# Redesigning a minibinder against a Photobacterium CatB-related O-acetyltransferase

The target was a CatB-related O-acetyltransferase from Photobacterium.

Target sequence: MKKRKVLLSLKSRKKLKENGISLPKRSLFTRFKLPTEKIVIEQNCRVFKGHNLWSMGAFSYSHSQLPINISVGRYCSIANNVKTMGVNHPLQRFTTSSITYDKGIFPNISETLKIKEILPPPKTTIKNDVWIAENVLIKNGIVINDGAVIAANSVVTKDVPPYAVVGGSPAKIIKYRFPKEVVQELIQIEWWNYRWFDHKDLDLDLDIQAFISVFKELKNKEAIKYFYPQKITL

Starting binder: DESLDELIDEFFLDYLEYGSDDDDDLDDEEKEEKKKEFRKLLRAVDKANKSGDEKKLRKAKKAFRKRFGKYLQD

Modelled complex:
Amino acid sequence: MKKRKVLLSLKSRKKLKENGISLPKRSLFTRFKLPTEKIVIEQNCRVFKGHNLWSMGAFSYSHSQLPINISVGRYCSIANNVKTMGVNHPLQRFTTSSITYDKGIFPNISETLKIKEILPPPKTTIKNDVWIAENVLIKNGIVINDGAVIAANSVVTKDVPPYAVVGGSPAKIIKYRFPKEVVQELIQIEWWNYRWFDHKDLDLDLDIQAFISVFKELKNKEAIKYFYPQKITL
Amino acid sequence: DESLDELIDEFFLDYLEYGSDDDDDLDDEEKEEKKKEFRKLLRAVDKANKSGDEKKLRKAKKAFRKRFGKYLQD
């Protein structure tokens, strides 16, 4: 995957701070690794660790050095030591060794070879309201859908359905957060697209069916506004 | 540019917390002078960065590291 390294200017850091976006402490001279395409970081994101940046939706945080071939939606909680798998070695070549595709791996030998490149790892998508617990390993190129939960120490090798709780190695569905009918309503309303936080009296531990009823009532009265986040493009 | 000084001062406070045992006993005047030096050196790094000149950037970063290097990540 093509990449760029960026030493963020003080002006850029000021804009990030004004939008509630925090970067790892003591990273003033970090050259952050970014993909070559532009990324968007929405307001109120917290990046606690690492030297990579990626597209990240509002109110998400990460305690992990995630690779640049990822995107993260809104309201995500990503714990420590969350990683993606490494590059897939070619199984159909005469060797699985990277000597056949990595010009720099054995400098005095591999540089003399006509190496045959492999495809870069595909992009991994983490959607909205996802909780990824600590020590999770994720296959490249999968989709972790809205509302999903990944239990600690899991190895996730397949897409995770909306609102599924998965765990294990390989990870399997343990349960869904809510009954099927409730999940379908949550997928439709997409509450992360609205300014629910303007409603200061909203009871934050409401039963989910009561929450859906309150949310629909607010929409019907036009009393809840669509959320247009502040954002920084890098 | 004065609009950046508030941000820079936050980095300086972070430096005082994590970066130097020698700074634990500074009086208010000594802290203010050190803060001014921190601003000056960090702004020099930022200016060199924006210029695109890698040689200037390395020189500016070296000057900052010589004075405030404990603050920086490995």

Every structure and binding outcome here was computed rather than measured.

## p.Leu72Gly

We began in the binder's terminal loop, where Leu72 rested against target Phe29. With glycine there, the candidate was a better predicted binder and became the working design. Gly72 made a backbone-to-backbone hydrogen bond with Phe29, although binder Tyr71 and Gln73 lost their packing against target Arg26. Glycine's flexibility may have let the backbones meet.

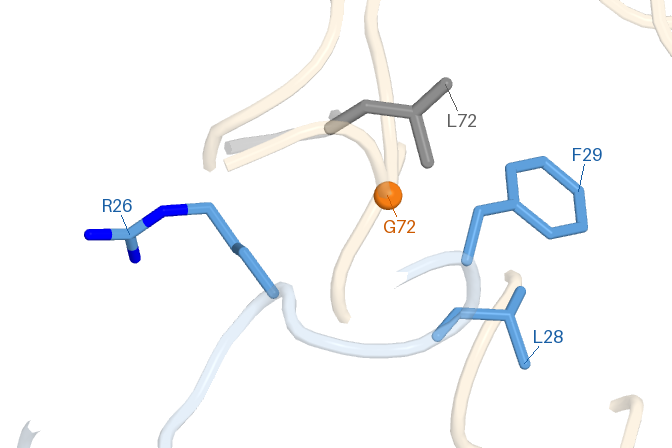
The p.Leu72Gly substitution near target Arg26, Leu28 and Phe29, with the old side chain gray, the new residue orange and the target blue. In every panel, a dashed line is a polar contact in that particular model; the description keeps to bonds found in a majority of the models.

## p.Asp14Glu

In helix 1, binder Asp14 only grazed target Arg26. Lengthening it to glutamate left predicted binding essentially unchanged, and the working design stayed. Glu14 reached target Lys25 and Arg26, hydrogen-bonding to the latter's backbone, and binder Asp74 gained a salt bridge to Arg26. Binder Tyr71 left target Leu28, perhaps offsetting those gains.

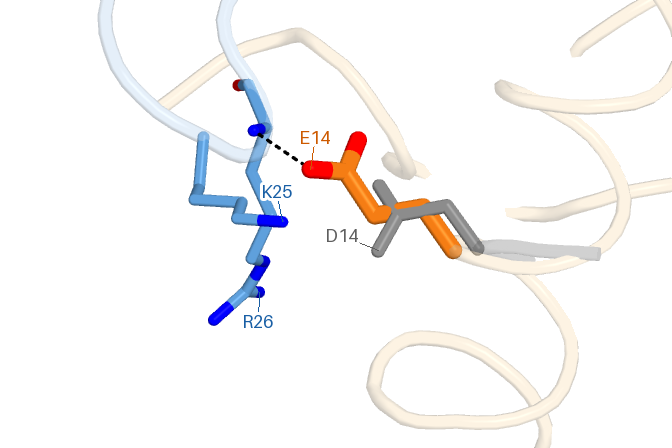
The p.Asp14Glu substitution beside target Lys25 and Arg26.

## p.Glu10Pro/p.Tyr18Leu/p.Leu42Ser

Binder Glu10 had formed a salt bridge with target Lys17, Tyr18 had touched target Arg26, and Leu42, in helix 2, had met target Leu10, Leu28 and Phe29. This candidate was expected to be a far weaker binder. No reliable pose emerged. Proline may have disrupted helix 1, or serine left the hydrophobic patch uncovered.

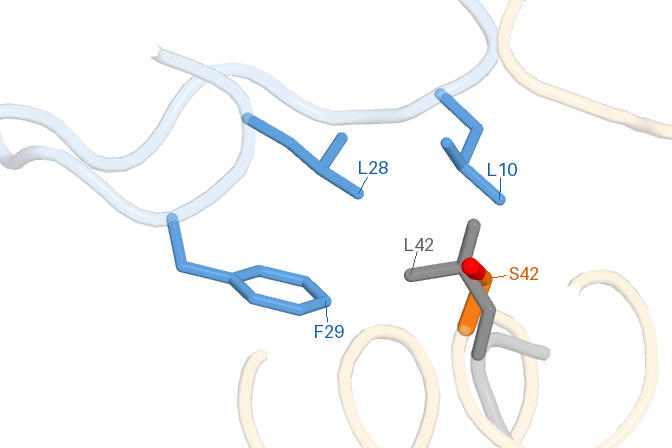
The p.Leu42Ser substitution with target Leu10, Leu28 and Phe29.

## p.Phe11Arg

Binder Phe11 lay against target Arg13 and Leu28. Arginine in its place was predicted to destabilize the complex greatly. It kept only Leu28, and binder Leu7 lost target Leu10. Putting a positive charge near Arg13, while removing an aromatic face, probably explained the loss.

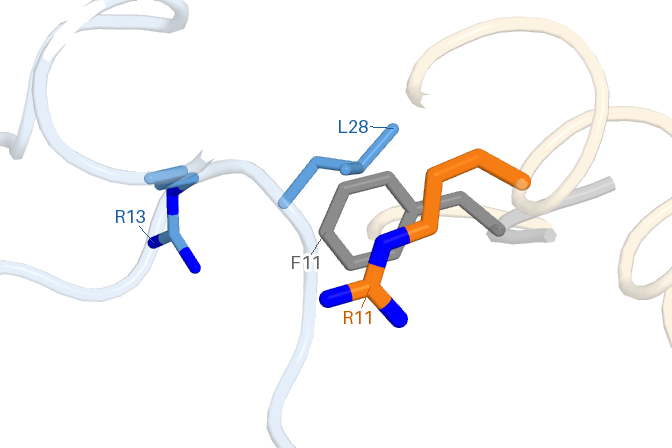
The p.Phe11Arg substitution with target Arg13 and Leu28.

## p.Leu4Lys/p.Ile8Arg/p.Lys61Glu

Binder Leu4 and Ile8 both covered target Leu10, with Leu4 also reaching target Lys14, while Lys61, in helix 3, sat near the like-charged target Arg31. The result was a much poorer predicted binder, which could not be placed with confidence. Charges around Leu10 plausibly outweighed any relief at Arg31.

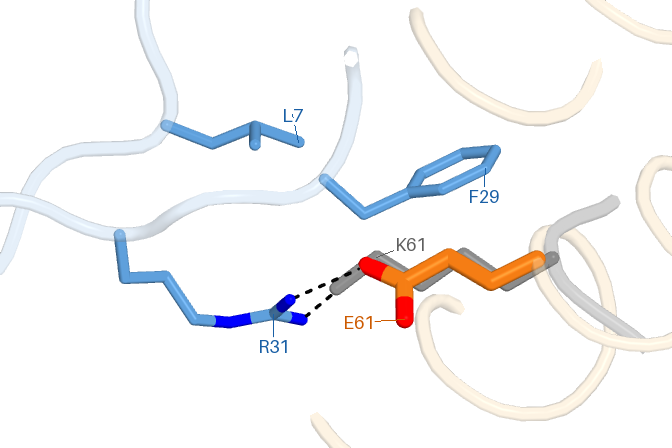
The p.Lys61Glu substitution with target Leu7, Phe29 and Arg31.

## p.Ser3Glu/p.Phe11Tyr/p.Asp46Lys

Binder Ser3 hydrogen-bonded to target Lys14, Phe11 contacted target Arg13 and Leu28, and Asp46 hydrogen-bonded to the backbone of target Leu10. Together, the substitutions were predicted to destabilize the complex severely, leaving its geometry uncertain. Lysine could not accept a hydrogen bond as aspartate could, making position 46 a suspect, though an unproven one.

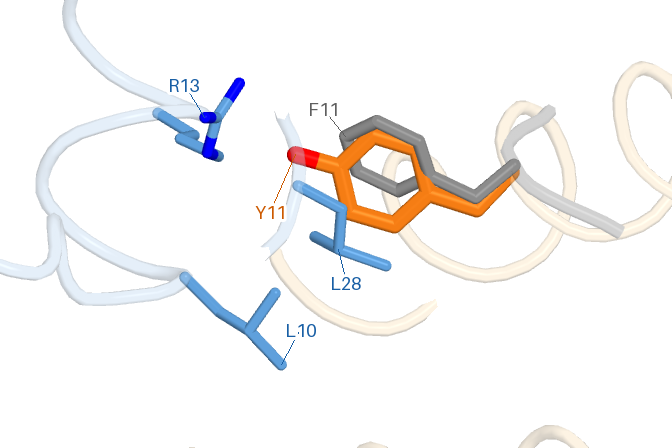
The p.Phe11Tyr substitution, overlaid on the working design's pose, with target Leu10, Arg13 and Leu28.

## p.Phe11Ser

Next, serine replaced the binder ring that lay against target Arg13 and Leu28. A far weaker binder was expected. Ser11 hardly reached Leu28, suggesting that this position needed enough surface to span both residues.

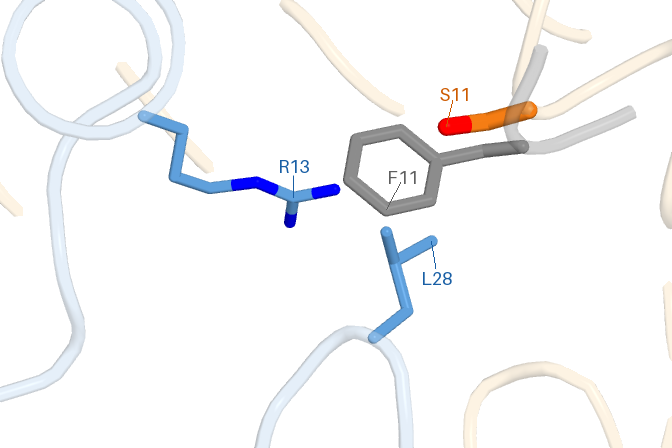
The p.Phe11Ser substitution with target Arg13 and Leu28.

## p.Leu4Phe/p.Tyr18Arg/p.Leu42Met

Binder Leu4 touched target Leu10 and Lys14, Tyr18 touched target Arg26, and Leu42 sat on the patch of target Leu10, Leu28 and Phe29. The candidate was a poorer predicted binder. Phe4 added target Lys11, but Arg18 brought positive charge beside Arg26, and binder Met42 and Leu7 both lacked contact with Leu10. Repulsion or lost packing could have been responsible.

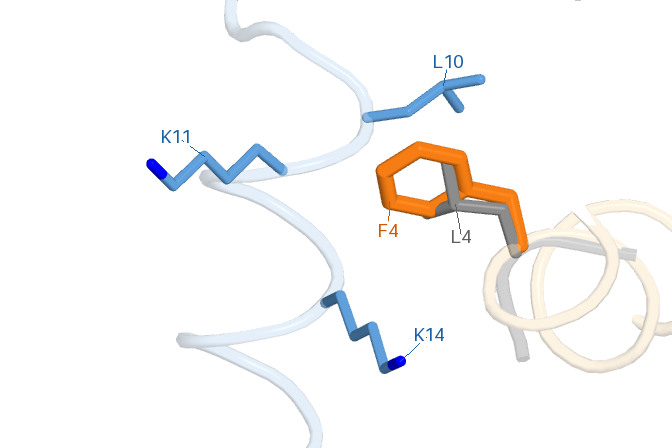
The p.Leu4Phe substitution with target Leu10, Lys11 and Lys14.

## p.Asp46Phe

Binder Asp46, which touched target Leu10 and bonded to its backbone, became phenylalanine. This was predicted to destabilize the complex substantially. The ring reached target Leu7, Ser9, Leu10, Leu28 and Phe29, yet the hydrogen bond vanished, as did that from binder Asn49 to target Leu7. Binder Leu7 and Leu42 also lost Leu10. Broader contact apparently could not replace precise polar anchoring.

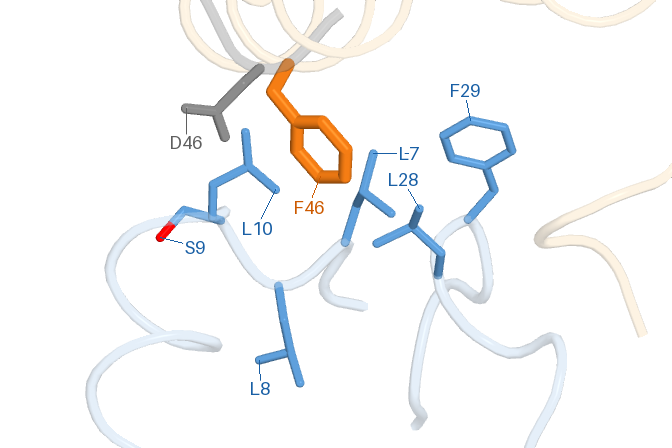
The p.Asp46Phe substitution among target Leu7, Leu8, Ser9, Leu10, Leu28 and Phe29.

## p.Leu7Phe/p.Val45Pro/p.Glu54Gln

Binder Leu7 nestled against target Leu10, Arg13 and Lys14, Val45 met target Phe29, and Glu54 paired with target Arg31. We obtained a poorer predicted binder. Phe7 traded Leu10 for target Lys17, Pro45 retained Phe29, and Gln54 reduced the salt bridge to a hydrogen bond. Lost packing, lost charge or proline's strain on helix 2 might each have contributed.

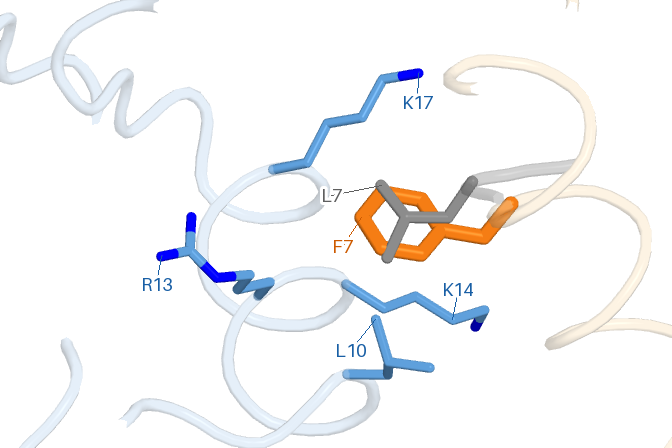
The p.Leu7Phe substitution with target Leu10, Arg13, Lys14 and Lys17.

## p.Asp14Trp/p.Leu42Arg/p.Gln73Met

Binder Asp14 and Gln73 only brushed target Arg26, Gln73 also grazing Phe29, whereas Leu42 occupied the hydrophobic patch. This combination was expected to be a much weaker binder, and modelling gave no dependable arrangement. Burying arginine against target Leu10, Leu28 and Phe29 seemed the likeliest problem.

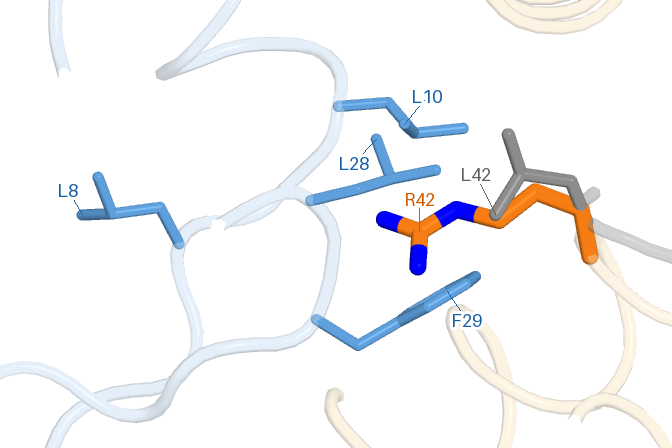
The p.Leu42Arg substitution with target Leu8, Leu10, Leu28 and Phe29.

## p.Glu10Asp/p.Phe11Tyr/p.Asp14Glu

Along helix 1, binder Glu10 paired with target Lys17, Phe11 met target Arg13 and Leu28, and Asp14 skimmed target Arg26. These substitutions were predicted to stabilize the complex, and all entered the working design. Asp10 kept the salt bridge, while Tyr11 kept the packing and added a hydrogen bond to Arg13. Glu14 reached target Lys25 and the Arg26 backbone, and binder Tyr18 bonded to Lys25.

Since Glu14 alone had been neutral, tyrosine's hydroxyl was a plausible contributor, though never isolated. Its earlier poor showing probably reflected its companions.

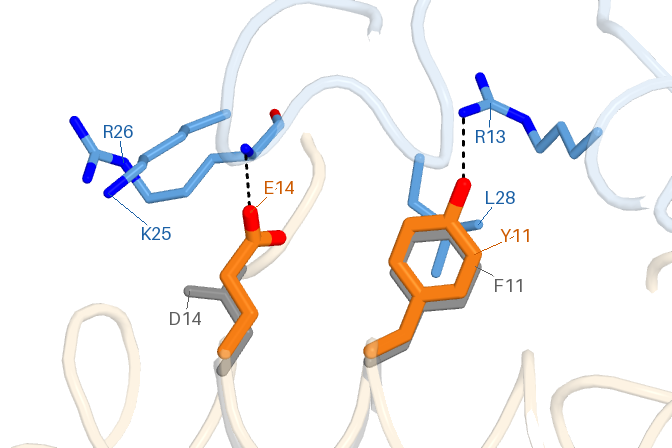
The p.Phe11Tyr/p.Asp14Glu substitutions with target Arg13, Lys25, Arg26 and Leu28.

## p.Leu4Gln/p.Asn49Glu/p.Glu54Val

Binder Leu4 contacted target Leu10 and Lys14, Asn49 bonded to the backbone of target Leu7, and Glu54 paired with target Arg31. Replacing them gave a far poorer predicted binder. Gln4 kept only Leu10, Glu49 lost the hydrogen bond, and Val54 made no lasting contact. The losses probably compounded.

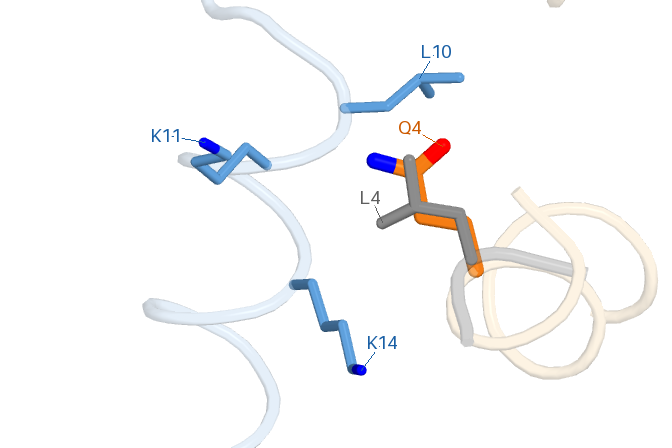
The p.Leu4Gln substitution with target Leu10, Lys11 and Lys14.

## p.Leu42Phe

Here phenylalanine replaced binder Leu42 against target Leu10, Leu28 and Phe29. The candidate was expected to be a much weaker binder. Phe42 kept those partners, but binder Leu7 lost Leu10 and Glu14 lost target Arg26. The larger ring may have wedged helix 1 out of place.

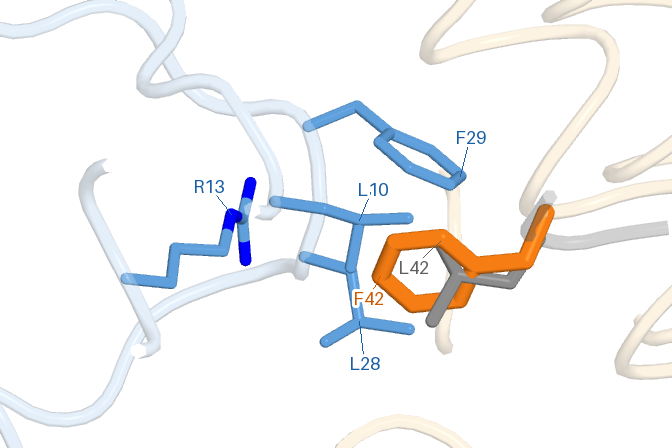
The p.Leu42Phe substitution with target Leu10, Arg13, Leu28 and Phe29.

## p.Leu57Trp

In helix 3, binder Leu57 leaned on target Leu7. Tryptophan was predicted to destabilize the complex. It retained Leu7 and added target Arg31, while binder Lys61 shifted from Arg31 toward Phe29 and Tyr18 lost its bond to target Lys25. These mixed changes did not clearly explain the result.

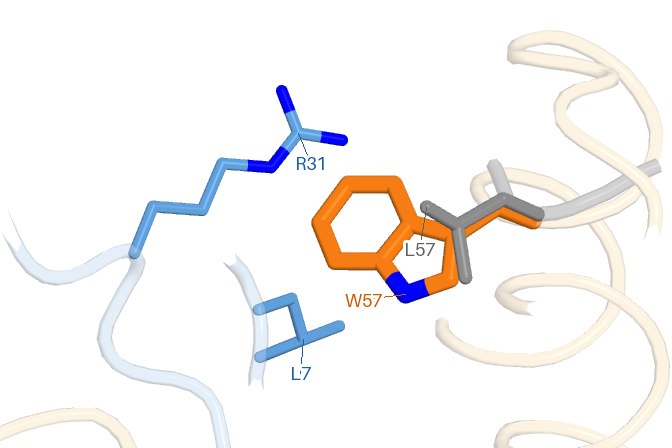
The p.Leu57Trp substitution with target Leu7 and Arg31.

## p.Lys61Trp/p.Gly72Met/p.Gln73Val

Binder Lys61 sat near target Arg31, Gly72 bonded to the backbone of target Phe29, and Gln73 brushed Arg26 and Phe29. A far poorer predicted binder resulted. Trp61 and Met72 both pressed on Phe29, the backbone bond disappeared, and Val73 scarcely met Arg26. Crowding around Phe29 was one possible cause.

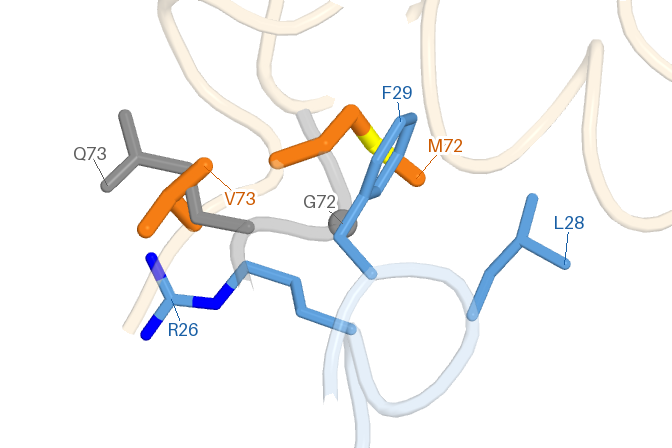
The p.Gly72Met/p.Gln73Val substitutions with target Arg26, Leu28 and Phe29.

## p.Leu13Asp/p.Leu42Val/p.Gly72Phe

Binder Leu13 had no persistent target contact, Leu42 filled the hydrophobic patch, and Gly72 bonded to the backbone of target Phe29. This candidate was expected to be a stronger binder and became the working design. Asp13 remained out of contact. Val42 kept target Leu10 and Leu28 but released Phe29, while Phe72 covered target Arg26, Leu28 and Phe29. Binder Gln73 gained backbone bonds with target Arg26 and Thr30, though Glu14 and Tyr18 stopped packing against Arg26.

The smaller valine may have made room for the ring, but no substitution could be credited alone.

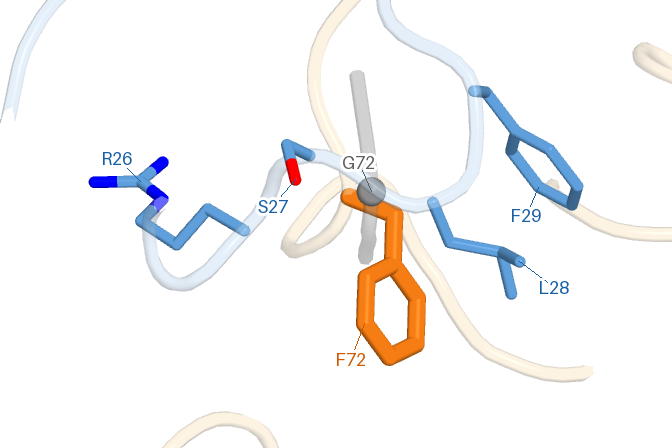
The p.Gly72Phe substitution with target Arg26, Ser27, Leu28 and Phe29.

## p.Tyr11Glu/p.Glu14Arg/p.Lys61Trp

Binder Tyr11 engaged target Arg13 and Leu28, Glu14 engaged target Lys25 and the Arg26 backbone, and Lys61 touched target Phe29 near Arg31. The substitutions were predicted to destabilize the complex greatly. Glu11 touched target Ser27 and Leu28 but lost Arg13, Arg14 found no stable partner, and Trp61 kept Phe29. Removing the tyrosine ring and reversing a charge beside a basic loop were both plausible causes.

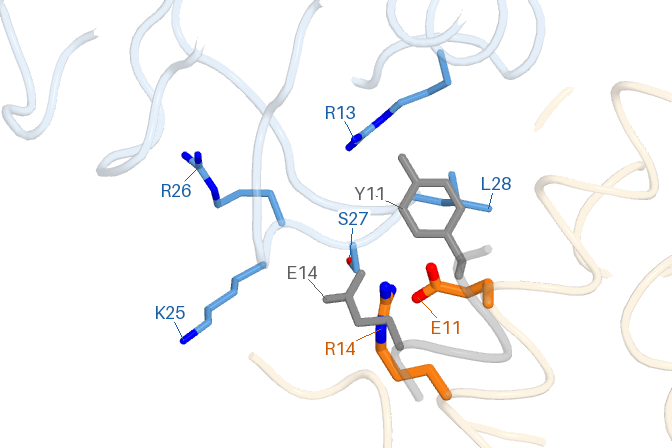
The p.Tyr11Glu/p.Glu14Arg substitutions with target Arg13, Lys25, Arg26, Ser27 and Leu28.

## The design and its target

The best design carried p.Glu10Asp/p.Phe11Tyr/p.Leu13Asp/p.Asp14Glu/p.Leu42Val/p.Leu72Phe. It was a far better predicted binder than the start, with a confidently modelled interface.

Final binder: DESLDELIDDYFDEYLEYGSDDDDDLDDEEKEEKKKEFRKLVRAVDKANKSGDEKKLRKAKKAFRKRFGKYFQD

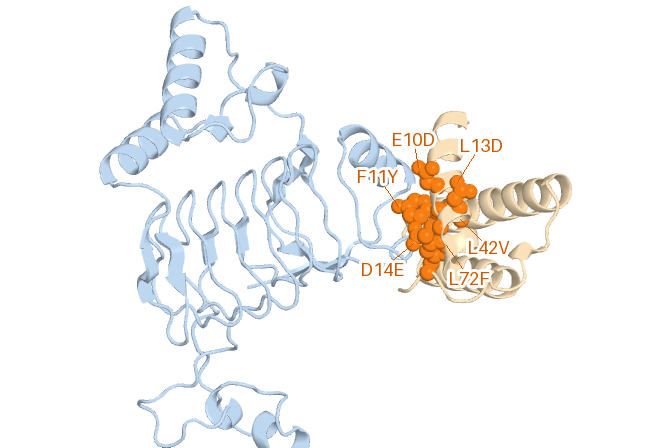
The final complex, with the target pale blue, the binder pale orange and side chains differing from the start as orange spheres.

The predictions favored a snug hydrophobic cover for target Leu10, Leu28 and Phe29: aliphatic side chains at binder positions 4, 7, 8 and 45, leucine or valine at 42, and Phe64. Phe72 suited this patch in the company of Val42. Binder position 11 favored an aromatic ring across target Arg13 and Leu28, and position 57 favored leucine over tryptophan against target Leu7.

Around that core, the favored designs kept binder Asp46 and Asn49 bonded to the target's backbone, and acidic residues at 10, 14 and 54 facing target Lys17, Lys25 and Arg31. The predictions argued against charges in the hydrophobic patch, new positive charges near the target's arginines, helical prolines and bulky rings at 42 or 46, although several of these lessons rested on combined substitutions.